# Substitutions in a minibinder against a RelE/ParE family toxin

Our target is a type II toxin-antitoxin system RelE/ParE family toxin from Phenylobacterium sp.

Target sequence: MVRSVSRYSEIVILSWGNDDAKAVFEGRSPRAVPTMILKRARRILAQLNAAAVIGDMGSPPGNMLHKLKGTNTWAVRVNEQHRVTLQWTDEGPEEVRLGDYH

Starting binder: MSRRVRISEEFVDELRRRVPGFPRISAEEFRYFVYYVARMIGNDDAPGDVFEEDDIYTAFIIGRRKGLYPDDDLRELLREFRELLQ

In silico complex, binder last:
Amino acid sequence: MVRSVSRYSEIVILSWGNDDAKAVFEGRSPRAVPTMILKRARRILAQLNAAAVIGDMGSPPGNMLHKLKGTNTWAVRVNEQHRVTLQWTDEGPEEVRLGDYH
Amino acid sequence: MSRRVRISEEFVDELRRRVPGFPRISAEEFRYFVYYVARMIGNDDAPGDVFEEDDIYTAFIIGRRKGLYPDDDLRELLREFRELLQ
């Protein structure tokens, strides 16, 4: 059944913008990423990997989903100092990064 | 840091009342799914009926993608869940 197959298909993150994001998604604990944010970062990355549209990322309001002005880059808040950024494409999220604000 | 939420039969019944497309599953079945999601993320909390709200949000998003309920209901489910916590 086509419906059954498409219901269980996964949307996967298509590419990584830095190694830290990939490492955290894969269950690792990279040195540059504080341990206190690992759980929330993993959650955000899991949400992103399961999202069908970018708007899915806006429904936990603590995610503070917003588009960076003048770009095709979206940002999701991890905490006061960290965020996940990504490019949302028709094929899914690309260039997914985990890093500091400054 | 997210607040902790008890997933009782009453909680699940209220979600179903607010979101008619939410599946007719027991609180036990839903708790198992949330627990599965939490472990997949690397949370190794003890089994039970209390979960972080952010794990529950994540379970809703994954559940829609896994076909547990129609795509159209996810946005409503996330909204109604947030309101229940207020």

Every structure here is a computer model, and every effect on binding is predicted from those models, not measured.

## I41V and R75A

We begin with I to V at position 41 and R to A at position 75. The binder's I41, in helix 2, rests against target R42 and R43; its R75 makes no lasting contact.

This design ranks higher than the start and becomes the running best. V41 keeps both partners, while binder Y57 gains target P61 and binder D54 loses its salt bridge to target R43. A smaller side chain seems sufficient at 41, though either substitution could explain the gain.

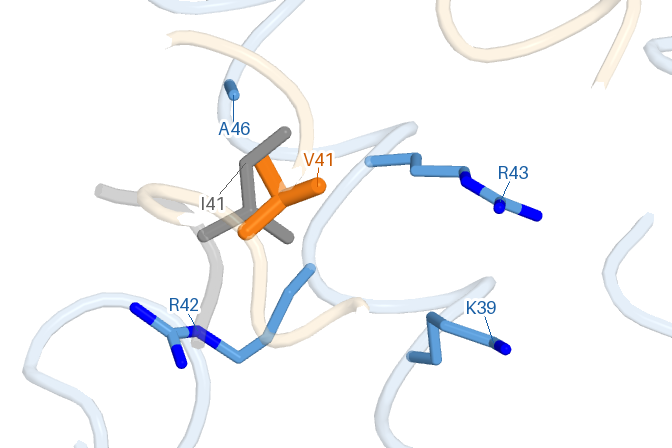
I41V with target K39, R42, R43 and A46; in close-ups, old side chains are gray, new ones orange and target residues blue. Each close-up shows one of several predicted models, with close polar atoms joined by dashes; only those that persist from model to model count as bonds in the text.

## E52P and I61A

Next come E to P at position 52 and I to A at position 61. Binder E52, on strand 2, forms salt bridges with target K39 and R43, and I61, in helix 3, packs against target Q47 and A50.

The pair is predicted to be strongly deleterious, and no reliable complex emerges. Lost charge, lost hydrophobic bulk or a proline disturbing the strand could each be responsible.

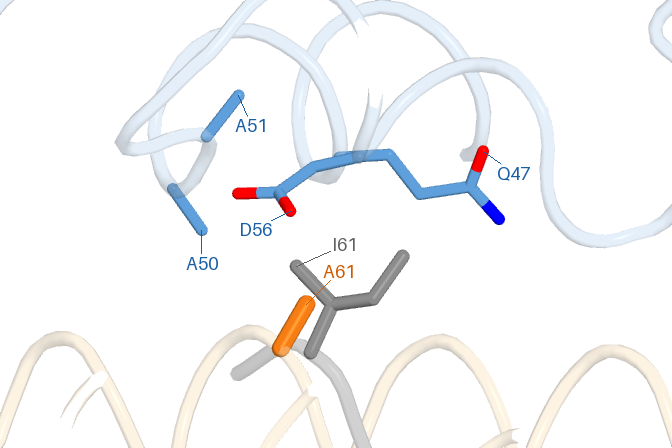
I61A with target Q47, A50, A51 and D56.

## E53M and D54N

Now take E to M at position 53 and D to N at position 54. In helix 3, E53 grazes target P61, while D54 pairs with target R40 and leans on R43.

The design ranks far lower. M53 finds no steady partner, N54 keeps only the packing, and binder E52 loses target K39. Removing negative charge beside this basic patch is the likely cost.

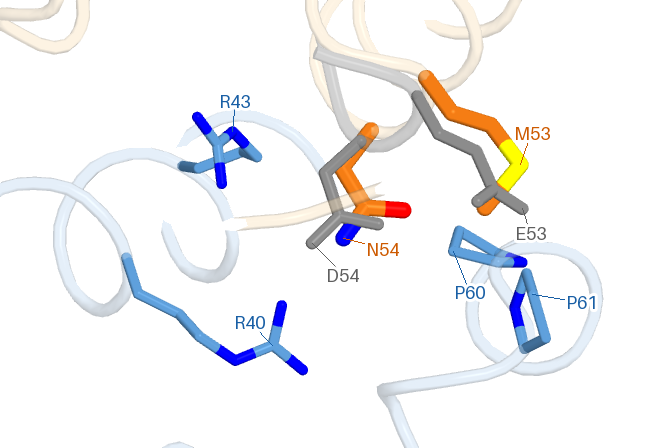
D54N and E53M with target R40, R43, P60 and P61.

## L74F and L78I

In helix 4, we try L to F at position 74 and L to I at position 78. L74 brushes target D56, and L78 sits against target S59.

This design outperforms the running best in silico and replaces it. F74 lightly touches both target residues, I78 keeps S59, and binder I61 and I62 pick up target D56 and A50, respectively. Perhaps the pair helps helix 3 settle.

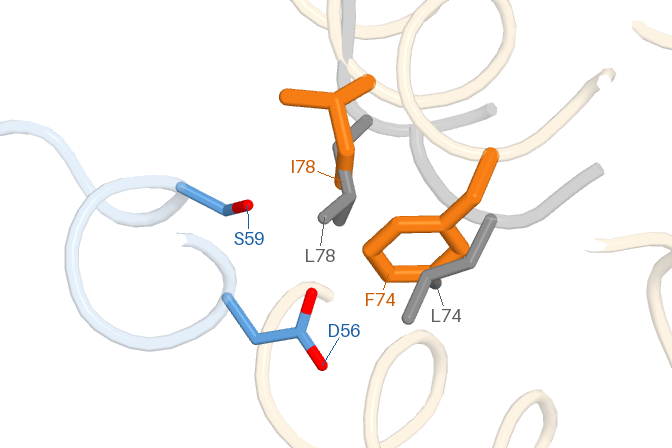
L78I and L74F with target D56 and S59.

## D55E and F74Y

Consider D to E at position 55 with F to Y at position 74. D55 forms a salt bridge with target R43, and F74 skims target D56 and S59.

The result ranks lower. E55 keeps the bridge and Y74 hydrogen-bonds to target S59, but the binder shifts, its R65 trading the backbone of target A51 for that of N49. An added hydrogen bond may not repay a disturbed fit.

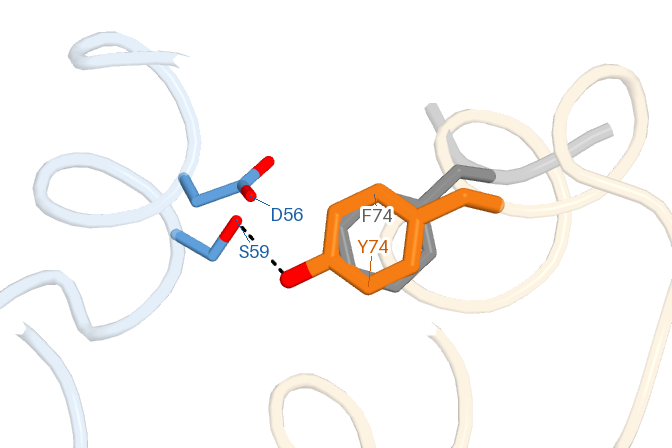
F74Y with target D56 and S59.

## E52R and I62V

Here we have E to R at position 52 and I to V at position 62. E52 pairs with target K39 and R43; I62 lies against target A50.

The design underperforms badly in silico, with no dependable placement on the target. Arginine facing two positive side chains suggests repulsion, although the smaller valine may contribute.

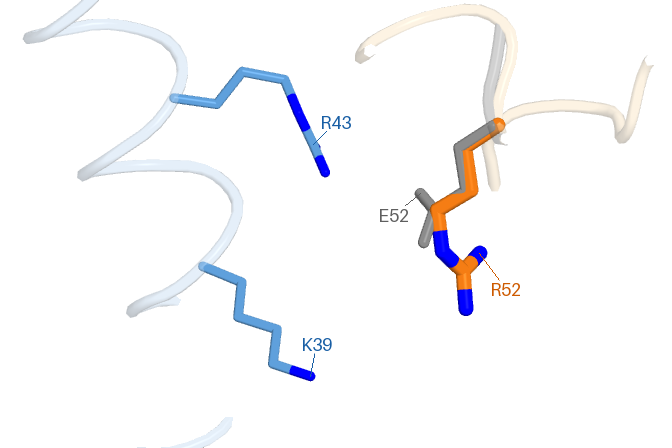
E52R with target K39 and R43.

## R64M and R82L

Turn to R to M at position 64 and R to L at position 82. R64, in helix 3, makes a salt bridge with target D56; R82, in helix 4, rests on target P61.

Together they rank much lower, and the docking is too uncertain to read. Methionine cannot form that bridge, which is one plausible cause.

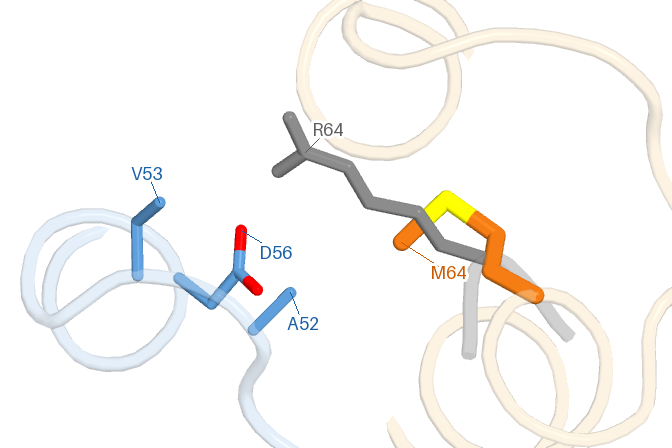
R64M with target A52, V53 and D56.

## I61F and R65K

What about I to F at position 61 and R to K at position 65? I61 touches target Q47, A50 and D56. R65 packs against target A50 and hydrogen-bonds to the backbones of A50 and A51.

The pair is predicted to be neutral, so the running best stays. F61 also reaches target A51, M57 and P60, K65 bonds to the backbones of target I11 and N49, and binder I62 loses target A50. There seems to be room for a ring, but no net reward.

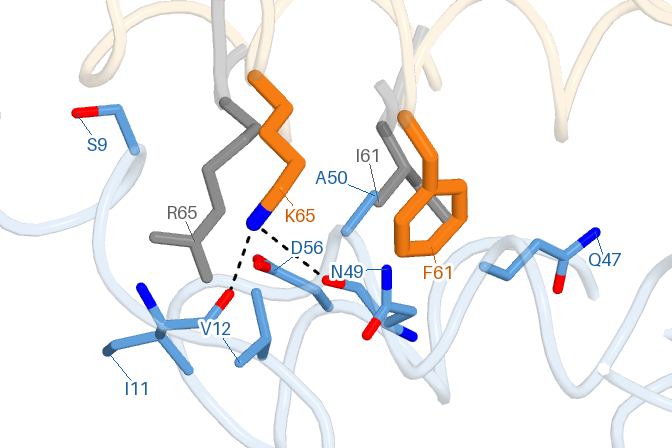
I61F and R65K with target S9, I11, V12, Q47, N49, A50 and D56.

## M40R and V41L

Back in helix 2, we make M to R at position 40 and V to L at position 41. M40 contacts target Y8, and V41 contacts target R42 and R43.

This design ranks lower. R40 has no stable partner, L41 swaps target R42 for A46, and binder I61 and I62 lose some packing. Giving up the nonpolar contact with target Y8 may matter, as may leucine's different branching.

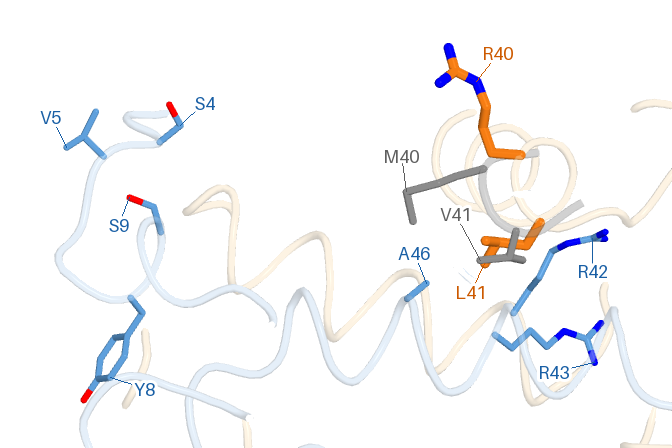
V41L and M40R with target S4, V5, Y8, S9, R42, R43 and A46.

## M40Y and G42L

Now it is M to Y at position 40 and G to L at position 42. M40 lies on target Y8, while G42, in a loop, barely reaches target R3, K39 and R42.

The prediction is strongly deleterious. Y40 loses target Y8, L42 meets target R43, and binder V41 loses both its arginine partners, though binder D44 gains salt bridges to target K39 and R43. Bulk in place of glycine may reshape the loop.

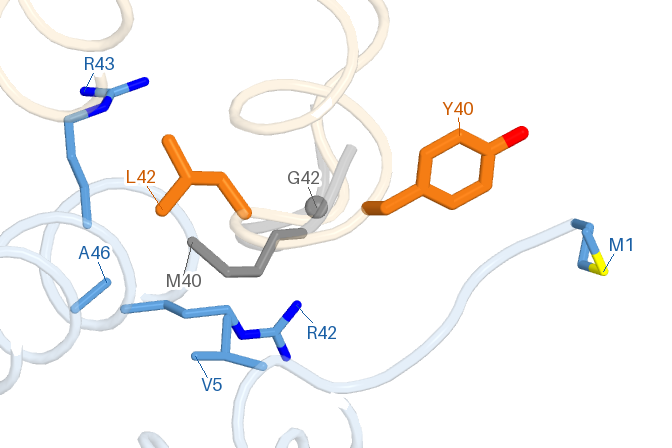
G42L and M40Y with target M1, V5, R42, R43 and A46, the old binder laid onto the new pose.

## R64Q and R82I

We next try R to Q at position 64 and R to I at position 82, where the arginines meet target D56 and P61, respectively.

The design ranks far lower and yields no trustworthy complex. Like methionine, glutamine leaves position 64 uncharged, pointing to the salt bridge, but position 82 changes both times too.

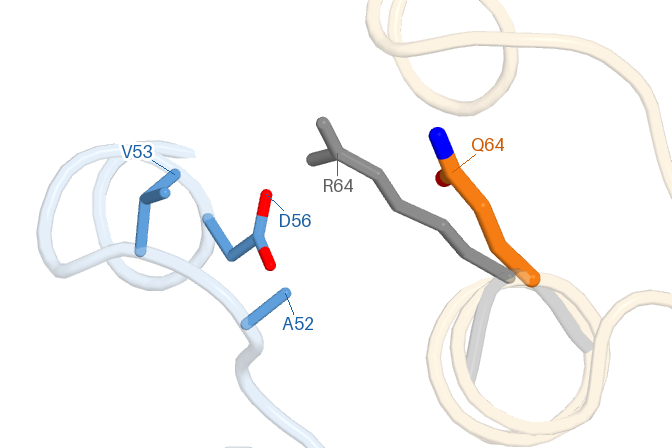
R64Q with target A52, V53 and D56.

## Y36F and D44E

Take Y to F at position 36 and D to E at position 44. Y36, in helix 2, packs against target Y8, and the loop residue D44 pairs with target R3.

The ranking hardly moves, and we keep the running best. Both contacts survive, suggesting that a ring and a negative charge suffice here.

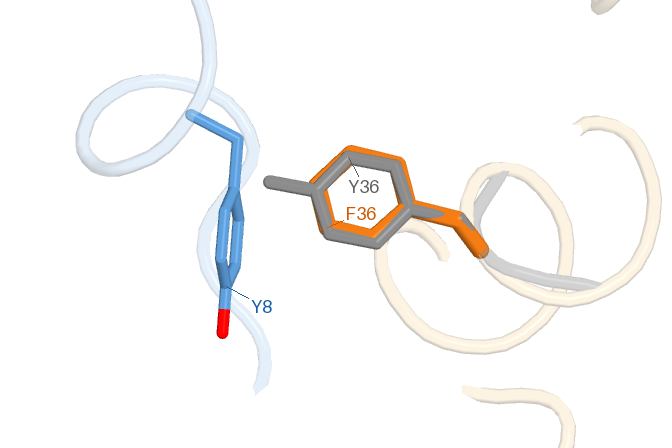
Y36F with target Y8.

## N43S and R82Y

Here are N to S at position 43 and R to Y at position 82. The binder's loop residue N43 brushes target K39 and R43; R82 rests on target P61.

The pair is predicted to be beneficial and gives us a new running best. S43 only grazes target K39, but Y82 covers target S59 and P61. Binder Y57 and R64 gain backbone hydrogen bonds to target D56 and A50, respectively, while some neighboring contacts lapse. An aromatic ring against proline plausibly helps, though the serine is not tested alone.

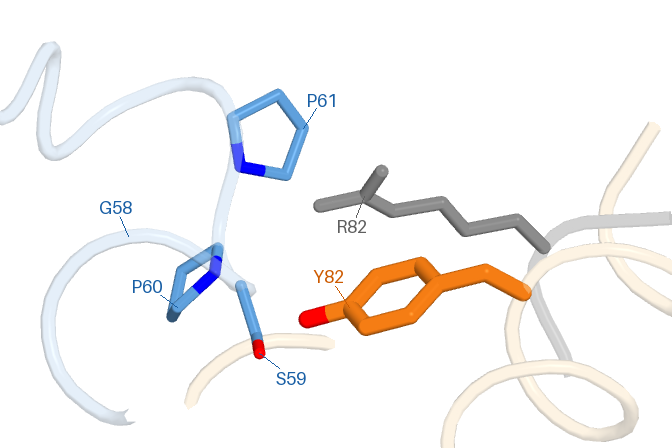
R82Y with target G58, S59, P60 and P61.

## T58V and Y82A

Now come T to V at position 58 and Y to A at position 82. T58, in helix 3, hydrogen-bonds to and packs against target Q47, and Y82 covers target S59 and P61.

This design underperforms by a wide margin in silico. V58 touches target R43 and Q47 but cannot make the hydrogen bond, A82 holds nothing, and the newly gained backbone bonds vanish. Both the hydroxyl and the ring may be missed.

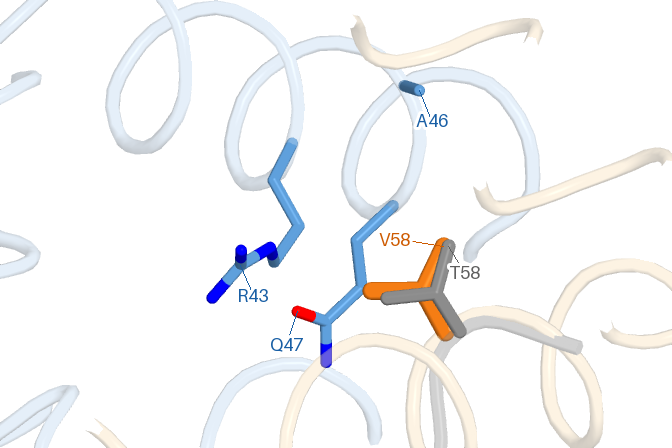
T58V with target R43, A46 and Q47.

## Y57P and D71S

Consider Y to P at position 57 and D to S at position 71. Y57 lies across target Q47, S59 and P60 and bonds to the backbone of D56. D71, in helix 4, touches target Y8.

The design ranks much lower. P57 retains only target P60, S71 loses target Y8, and binder I61 and R64 shed contacts. Proline probably covers too little surface and may strain helix 3.

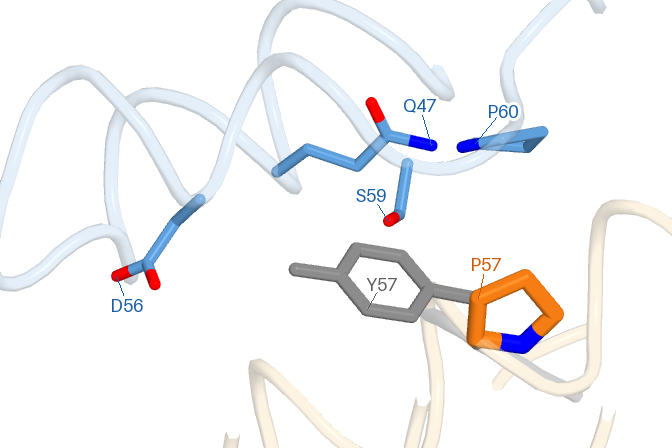
Y57P with target Q47, D56, S59 and P60.

## D55K and Y57Q

We try D to K at position 55 and Y to Q at position 57. D55 pairs with target R43, and Y57 spans target Q47, D56, S59 and P60.

These are predicted to be highly deleterious, leaving no credible binding pose. Lysine would likely repel target R43, and glutamine lacks the ring's broad face.

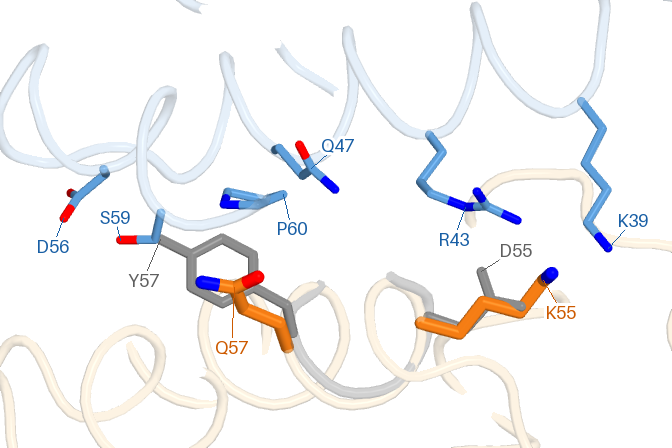
Y57Q and D55K with target K39, R43, Q47, D56, S59 and P60, the variant laid onto the earlier design's pose.

## D54E and D55H

Take D to E at position 54 and D to H at position 55. Both aspartates form salt bridges with target R43, and D54 also with target R40.

The design ranks far lower. E54 keeps its bridges, H55 merely packs against target R43, and binder E52 loses both its bridges, despite new polar contacts from binder D44 and T58. The acidic cluster seems sensitive to charge and perhaps side-chain length.

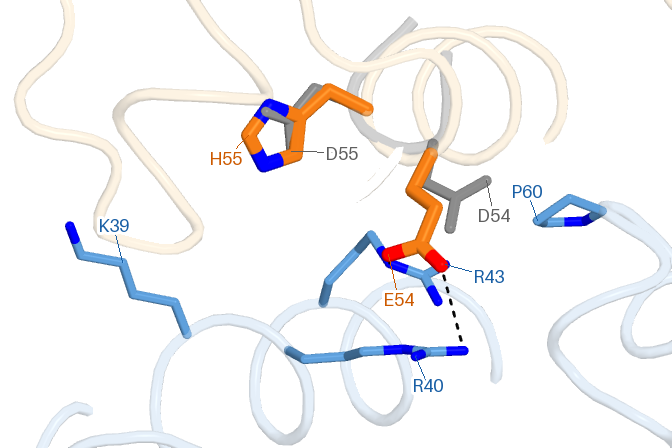
D54E and D55H with target K39, R40, R43 and P60.

## What this target wants

The best design overall carries I41V, N43S, L74F, R75A, L78I and R82Y. It ranks far higher than the start, with a confidently modelled interface.

Final binder: MSRRVRISEEFVDELRRRVPGFPRISAEEFRYFVYYVARMVGSDDAPGDVFEEDDIYTAFIIGRRKGLYPDDDFAELIREFYELLQ

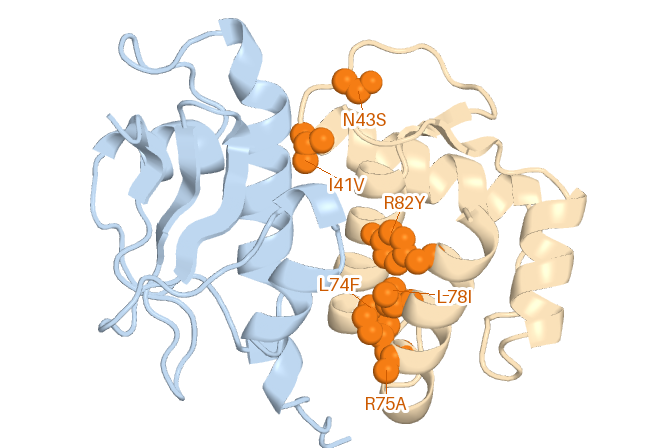
The final complex, with the target pale blue, the binder pale orange and side chains that differ from the start as orange spheres.

Because substitutions come in pairs, our lessons about single positions are inferences. The predictions favor an acidic cluster on the binder, E52, D54 and D55, facing target K39, R40 and R43. Along helix 3, they favor an aromatic Y57 over target S59 and P60, a hydroxyl at 58 for target Q47, a sizable hydrophobic residue at 61 near target A50, and a positive R64 for target D56. At the edges, they favor a compact V41 against target R42 and R43, M40 and D71 near target Y8, and tyrosine at 82 on target P61.

They disfavor neutralizing or reversing the acidic cluster, removing the charge at 64, putting proline at 52 or 57, adding bulk at 42, and trimming 61 or 82 to alanine. Extra contacts alone do not promise better predicted binding, especially when established ones are displaced.